User: The target is a helix-turn-helix transcriptional regulator from uncultured Acetatifactor sp.

Target sequence: MEKEPAYCINELAFLLHRHISCFSEAYNGKVLKTSCGLLMKNFIEQNLTADLTMADIAAHVHLSVSRATHLFKEEYQVTPYHYYLSRRLEIAQNLLFSTYMPIQEISRRLGFPDYRHFSNLFKRWTGVSPTDFRGR

Starting minibinder: MSEEEKMEEMYEKMMRISRLLAKLQNAETIDEAIEIAKEIKATAEEIEALGDHPPKIGMSDYAEIAIERLERLKAAQ

Here is the predicted structure of the unmutated complex.
Amino acid sequence: MEKEPAYCINELAFLLHRHISCFSEAYNGKVLKTSCGLLMKNFIEQNLTADLTMADIAAHVHLSVSRATHLFKEEYQVTPYHYYLSRRLEIAQNLLFSTYMPIQEISRRLGFPDYRHFSNLFKRWTGVSPTDFRGR
Amino acid sequence: MSEEEKMEEMYEKMMRISRLLAKLQNAETIDEAIEIAKEIKATAEEIEALGDHPPKIGMSDYAEIAIERLERLKAAQ
Repeated sequence: MEKEPAYCINELAFLLHRHISCFSEAYNGKVLKTSCGLLMKNFIEQNLTADLTMADIAAHVHLSVSRATHLFKEEYQVTPYHYYLSRRLEIAQNLLFSTYMPIQEISRRLGFPDYRHFSNLFKRWTGVSPTDFRGR
Repeated sequence: MSEEEKMEEMYEKMMRISRLLAKLQNAETIDEAIEIAKEIKATAEEIEALGDHPPKIGMSDYAEIAIERLERLKAAQ
């Protein structure tokens, strides 16, 4: 098979094996947990600036919220939402350090409902407000 | 059809797609690849008809995209 048709074939196989793995986990309840956990993690990583819910993450892997959360926590020792939030706050820290972007704009781009929610979460996770983080 | 019967039928069709993917990766000609991809699409449509809510983009859509790409590559030869 020529190179370009083989690439197309392998891309389809990758995408569909991912879906099959998630379904098989739901059906059998065991062998492919790592595959579903990885799919959730990758989905989160591709959507860090979007407003994701646990329902969105669970739907991506064709599981209930309860089951998706359980599987992710078994694999990664934190909930999918905790992972999602930690990664967004890491991005916020990089933007605060590396740019002059207004803090309200950072909050908006990362999908936080408002500055107050962002500031409270940021302080809880880092120990300092976004303003103090930037000024240090 | 009961929920258990739906799940079992969906599982069997998923395994059929897995076997068809193995055949697809071993296809010797682009024509053979296209025909196997069409079988995958049809099987995915059967699975999607058994489901209770439509996905935004499902397995049948991925198979259709692959079929279209393979047909364009064949035409370019």

Model: All structures and binding outcomes here are computed predictions, not experimental measurements.

User: What happens to the binder with Y to P at position 11 and Y to F at position 62?

Model: Predicted affinity decreases, and the variant has no reliable placement. In the starting design, Y11 lies against target F23, S24 and Y27, and Y62 against target L15, L16 and H19. Proline removes an aromatic ring and may distort the first helix, while phenylalanine removes only a hydroxyl.

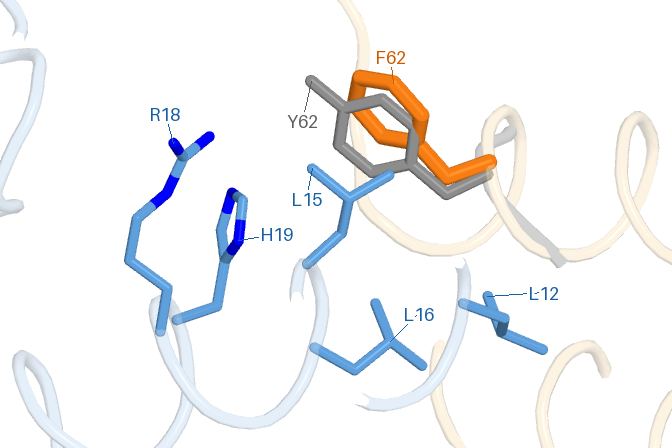
Y to F at position 62, overlaid on the earlier pose near target L15, L16 and H19, with the old side chain gray, the new orange and target residues blue. Here and below, any dashes link polar atoms that lie close in one sampled model; only those that persist from model to model count as bonds in the text.

User: What about S to F at position 18 and R to K at position 69?

Model: The calculation disfavors them, leaving the pose uncertain. S18 only grazes target H17 and I20, where a ring might crowd. R69 touches target C8 and forms a salt bridge with target E11, which the shorter lysine may reach less easily.

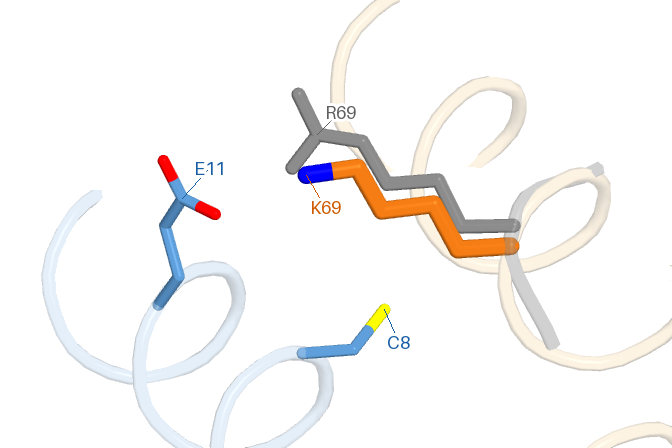
R to K at position 69, overlaid near target C8 and E11.

User: And E to Q at position 28 with L to A at position 70?

Model: Predicted affinity drops, with no dependable pose. Loop residue E28 hardly meets target M1, but L70 rests on target P5 and C8, so alanine may leave a nonpolar gap.

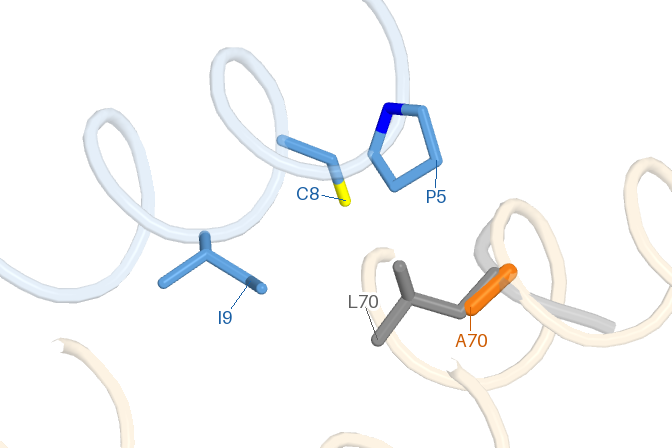
L to A at position 70, overlaid near target P5, C8 and I9.

User: How do L to W at position 24 and M to L at position 59 fare?

Model: They are disfavored computationally, and the docking is unclear. Tryptophan may be too bulky where L24 meets target I9, and branched leucine may fit target L16 and H19 less well than flexible M59.

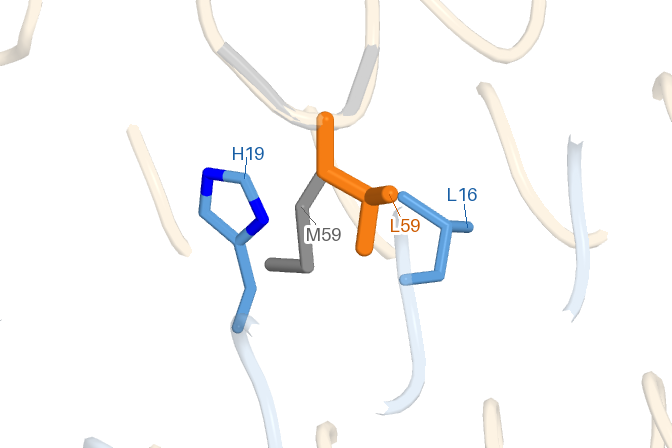
M to L at position 59, overlaid near target L16 and H19.

User: Consider A to V at position 33 and R to I at position 69.

Model: Predicted affinity falls, without a trustworthy pose. Valine adds bulk where A33, in the second helix, meets target I9. Isoleucine cannot replace R69's salt bridge to target E11.

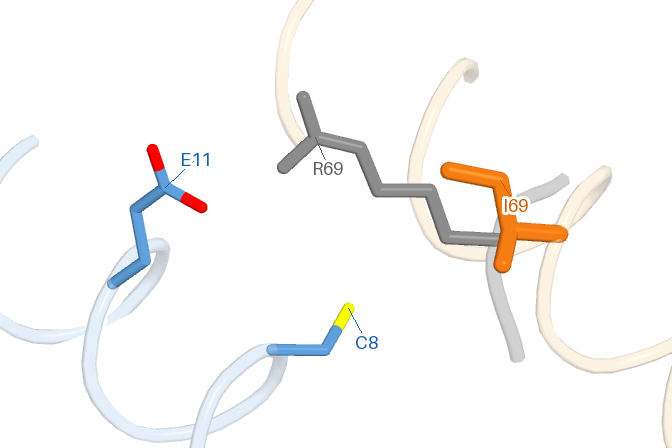
R to I at position 69, overlaid near target C8 and E11.

User: What about I to F at position 30 with R to K at position 69?

Model: This pair is also disfavored by the calculation, with uncertain placement. A ring may not fit where I30 contacts target P5. Lysine again replaces the salt-bridging arginine, but never alone, so its share is unknown.

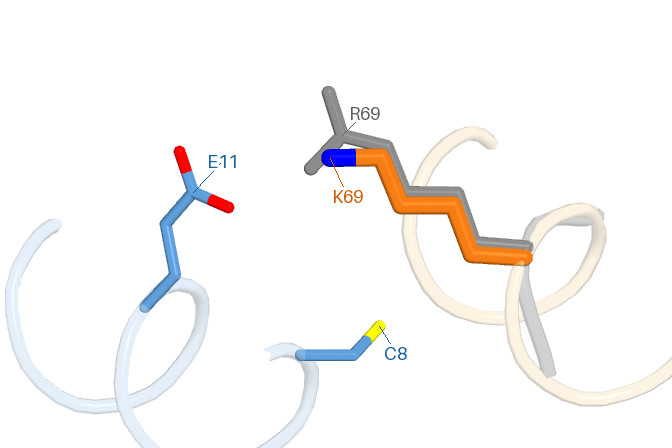
R to K at position 69, overlaid beside target C8 and E11.

User: Suppose we take M to A at position 10 and I to A at position 40.

Model: Predicted affinity decreases, and no clear pose emerges. Alanine probably cannot reach target F23 as M10 does. I40 only brushes target L16, though trimming it could loosen the binder's own core.

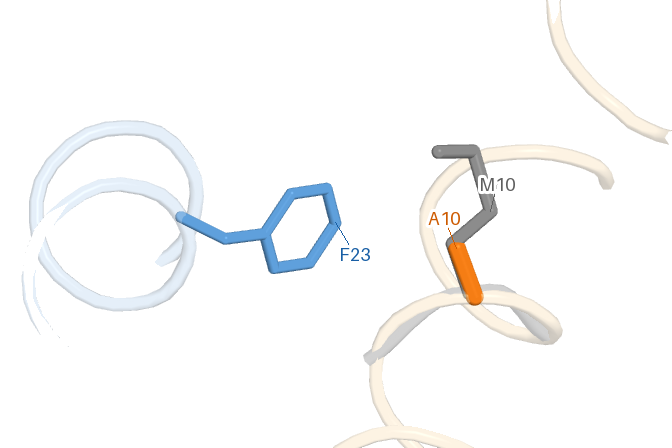
M to A at position 10, overlaid near target F23.

User: And E to K at position 28 with A to L at position 63?

Model: The calculation disfavors this variant, so the starting design remains the current lead. E28 and A63 only skim target M1 and L12, respectively, and the new pose is unreliable, so contacts explain little.

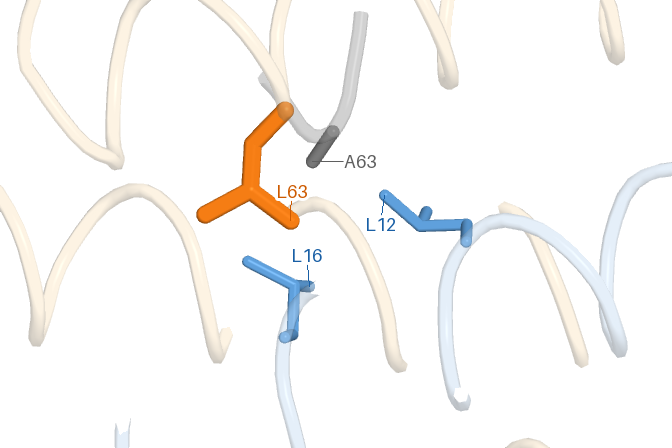
A to L at position 63, near target L12 and L16.

User: What do M to K at position 10 and L to I at position 73 do?

Model: Predicted affinity increases greatly, and this becomes the current lead. K10 still lies against target F23, and I73 keeps the contacts with target E4 and P5. The pose shifts, however: binder M14 gains target H62, while binder H53 meets target A55 and hydrogen-bonds to target D56. That broader interface may explain the gain, which neither edit can claim alone.

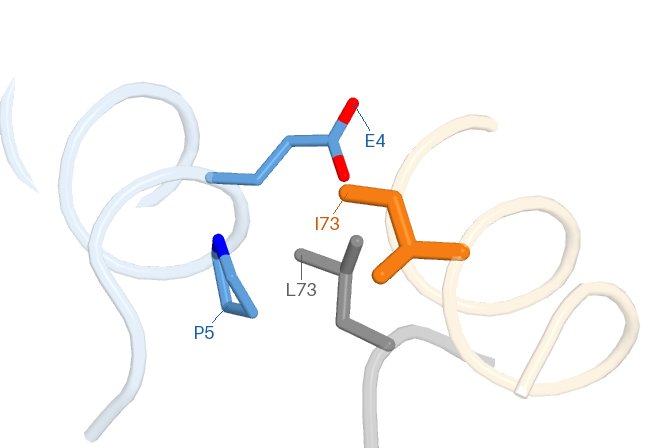
L to I at position 73, near target E4 and P5.

User: From there, what about Y to I at position 11 and R to Y at position 69?

Model: Predicted affinity falls steeply, and the placement is doubtful. Isoleucine probably covers less of target F23, S24 and Y27 than Y11 does, while tyrosine removes R69's positive charge beside acidic target residues.

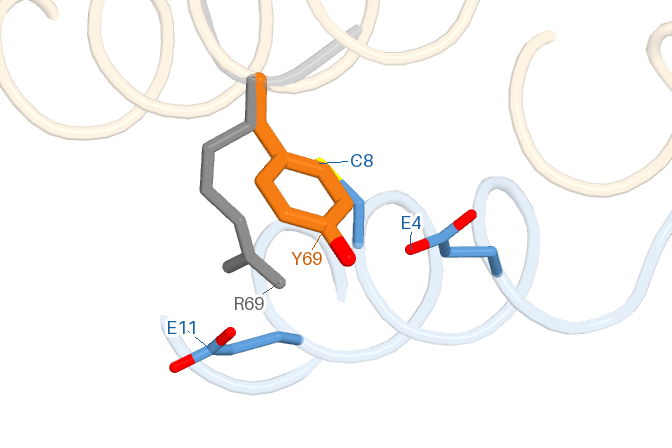
R to Y at position 69, overlaid near target E4, C8 and E11.

User: And Y to Q at position 11 with M to F at position 59?

Model: The calculation strongly disfavors them and finds no convincing pose. Glutamine puts a polar amide where Y11 meets the target's aromatic rings. M59 now touches target L16, H19 and H62, a site that may not accommodate rigid phenylalanine.

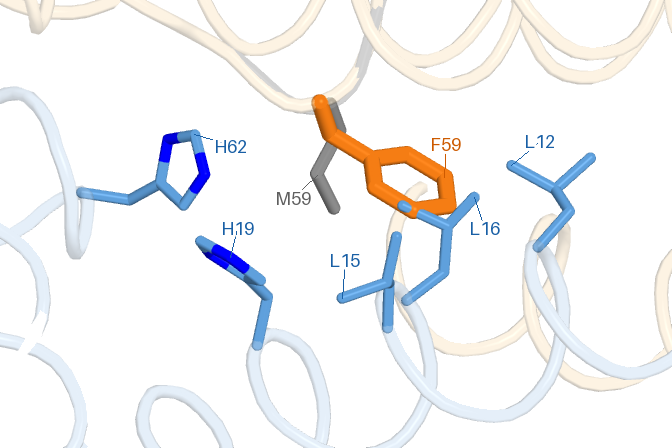
M to F at position 59, overlaid near target L16, H19 and H62.

User: How about E to P at position 8 and I to P at position 65?

Model: The calculation favors this variant, making it the current lead. P8 sits against target Y27, which E8 only grazed; position 65 has no stable target contact before or after. Binder E4 and M7 gain contact with target R67, E4 through a salt bridge, while binder K56 loses a hydrogen bond to target D51's backbone. The new contacts may outweigh that loss, though prolines usually strain helices.

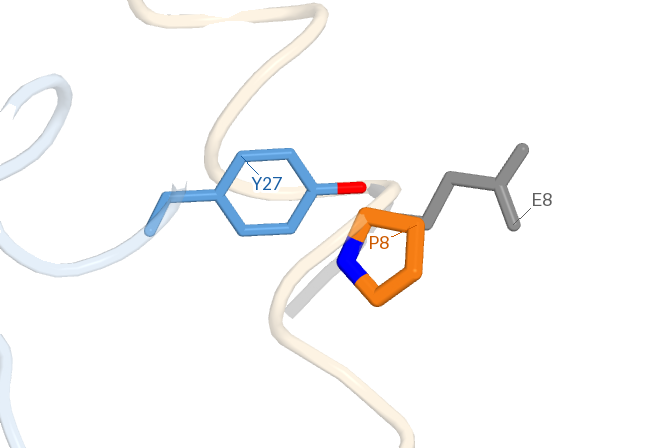
E to P at position 8, near target Y27.

User: What follows from K to W at position 10 and K to I at position 56?

Model: Predicted affinity decreases sharply, with the pose unresolved. In the current lead, K10 both touches target F23 and hydrogen-bonds to target H62's backbone, a pairing tryptophan may not reproduce. Isoleucine removes a positive charge where loop residue K56 meets target F43, L52 and acidic D56.

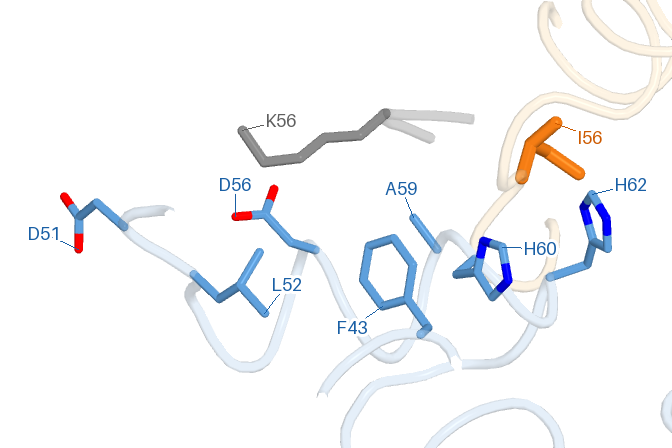
K to I at position 56, overlaid near target F43, L52 and D56.

User: And K to E at position 23 with H to R at position 53?

Model: These are heavily disfavored by the calculation. Position 23 makes no lasting target contact either way. R53 loses H53's contacts with target A55 and A59 and its hydrogen bond to target D56, and binder E4 and M7 lose target R67. The compact histidine seems to help anchor the loop.

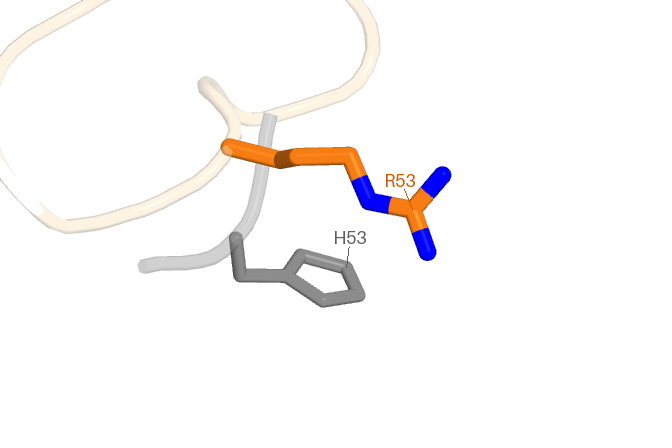
H to R at position 53, with the old binder overlaid on the new pose and no target residue close enough to draw.

User: What about E to N at position 3 and M to H at position 59?

Model: Predicted affinity drops far, and the docking is unreliable. Asparagine shortens E3, which touches target S64. Histidine puts a polar ring where M59 meets target L16, H19 and H62, perhaps a poor match for the leucine.

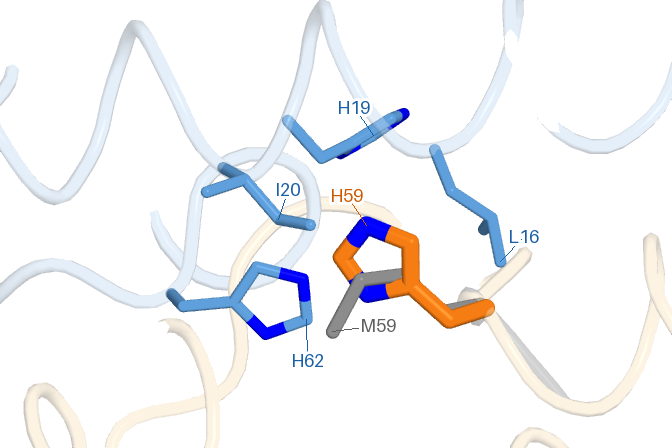
M to H at position 59, overlaid near target L16, H19 and H62.

User: Take K to T at position 10 and Y to S at position 62.

Model: There is a large decrease in predicted affinity, with no settled pose. Threonine is probably too short for K10's bond to target H62, and serine removes the ring covering target L15, L16 and H19.

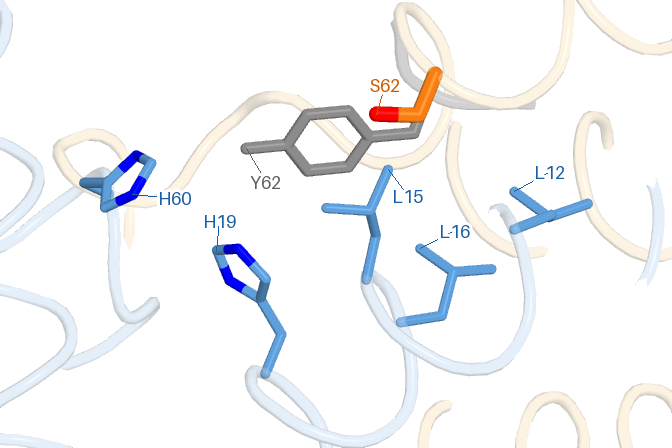
Y to S at position 62, overlaid near target L15, L16 and H19.

User: And P to A at position 55 with I to E at position 57?

Model: The calculation strongly disfavors these loop edits, leaving placement in doubt. P55 contacts target A59, while I57 touches target F43 and hydrogen-bonds through its backbone to target H60. Alanine may loosen the loop, and glutamate brings charge to a nonpolar contact.

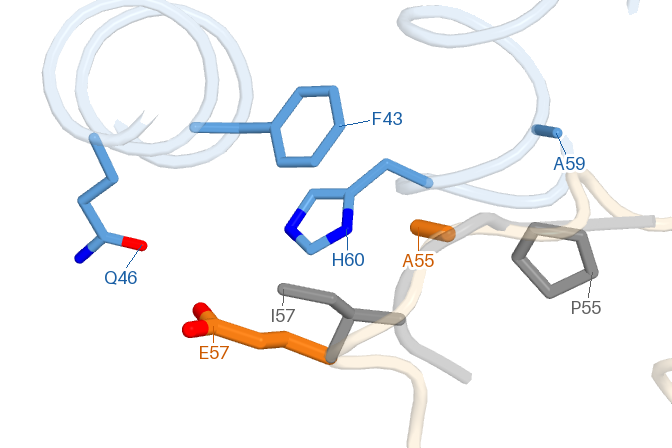
P to A at position 55 and I to E at position 57, overlaid near target F43, A59 and H60.

User: What about K to I at position 10 and I to L at position 73?

Model: Predicted affinity falls greatly. I10 keeps target F23 but loses the hydrogen bond to target H62, while L73 still meets target E4 and P5. Binder I30 and A33 regain target P5 and I9, but binder E4 and M7 lose target R67, suggesting a drift toward the starting pose.

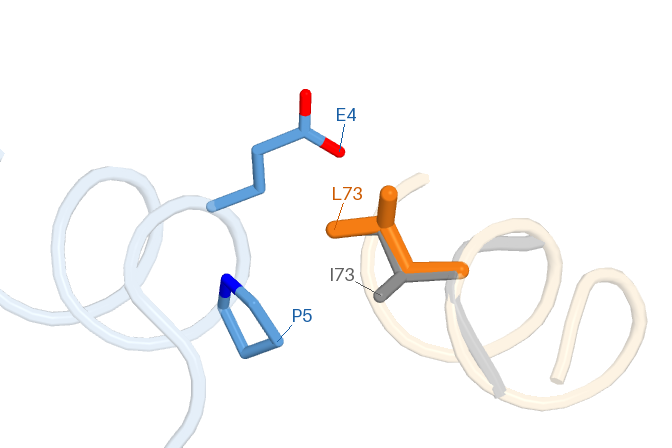
I to L at position 73 near target E4 and P5, with the old binder overlaid on the new pose.

User: And E to R at position 12 with L to M at position 70?

Model: Predicted affinity increases, and this variant becomes the current lead. Position 12 has no persistent target contact before or after. M70 touches target C8 and I9 instead of P5 and C8, and binder E4 loses its packing against target R67 but keeps the salt bridge. Flexible methionine may fit better, though the contacts do not clearly explain the gain.

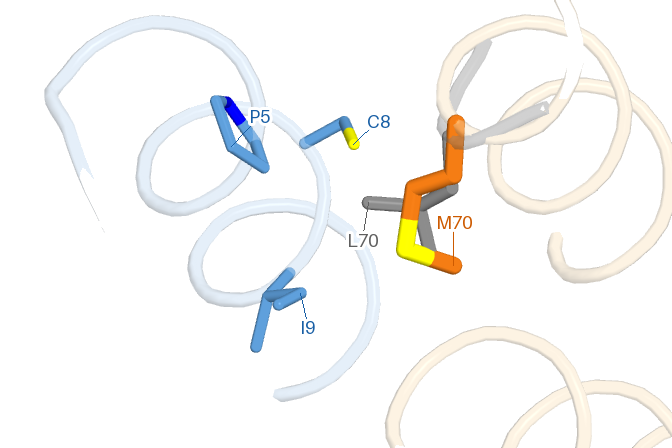
L to M at position 70, near target P5, C8 and I9.

User: Which design is best overall, and what does this target want?

Model: The current lead is best, with a confidently modelled interface and far higher predicted affinity than the start. It carries P8, K10, R12, P65, M70 and I73.

Final sequence: MSEEEKMPEKYRKMMRISRLLAKLQNAETIDEAIEIAKEIKATAEEIEALGDHPPKIGMSDYAEPAIERMERIKAAQ

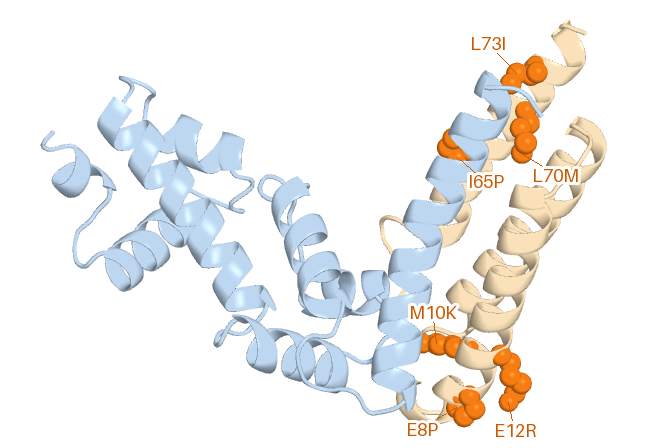
The final complex, with the target pale blue, the binder pale orange and side chains that differ from the start as orange spheres.

The predictions favor broad, largely nonpolar coverage. In the binder's first helix, M7, P8, aromatic Y11 and M14 cover the target's F23 and Y27 patch, while I17, L21 and L24 follow target I20, L16 and I9. In its third helix, flexible M59 and aromatic Y62 meet target L16 and H19, with M70 against target C8 and I9, and I73 against target P5.

Polar anchors complete the modelled interface: binder K10 to target H62's backbone, binder E4 to target R67, binder H53 and K56 to target D56, and binder R69, now paired with target E4. Binder P55 and I57 give the loop nonpolar contacts with target A59 and F43.

The calculation disfavors variants that replace Y11, M59, Y62 or R69, shrink position 70, give up K10 or alter the contacting loop residues. Since every edit comes paired with another, these single-position preferences remain inferences.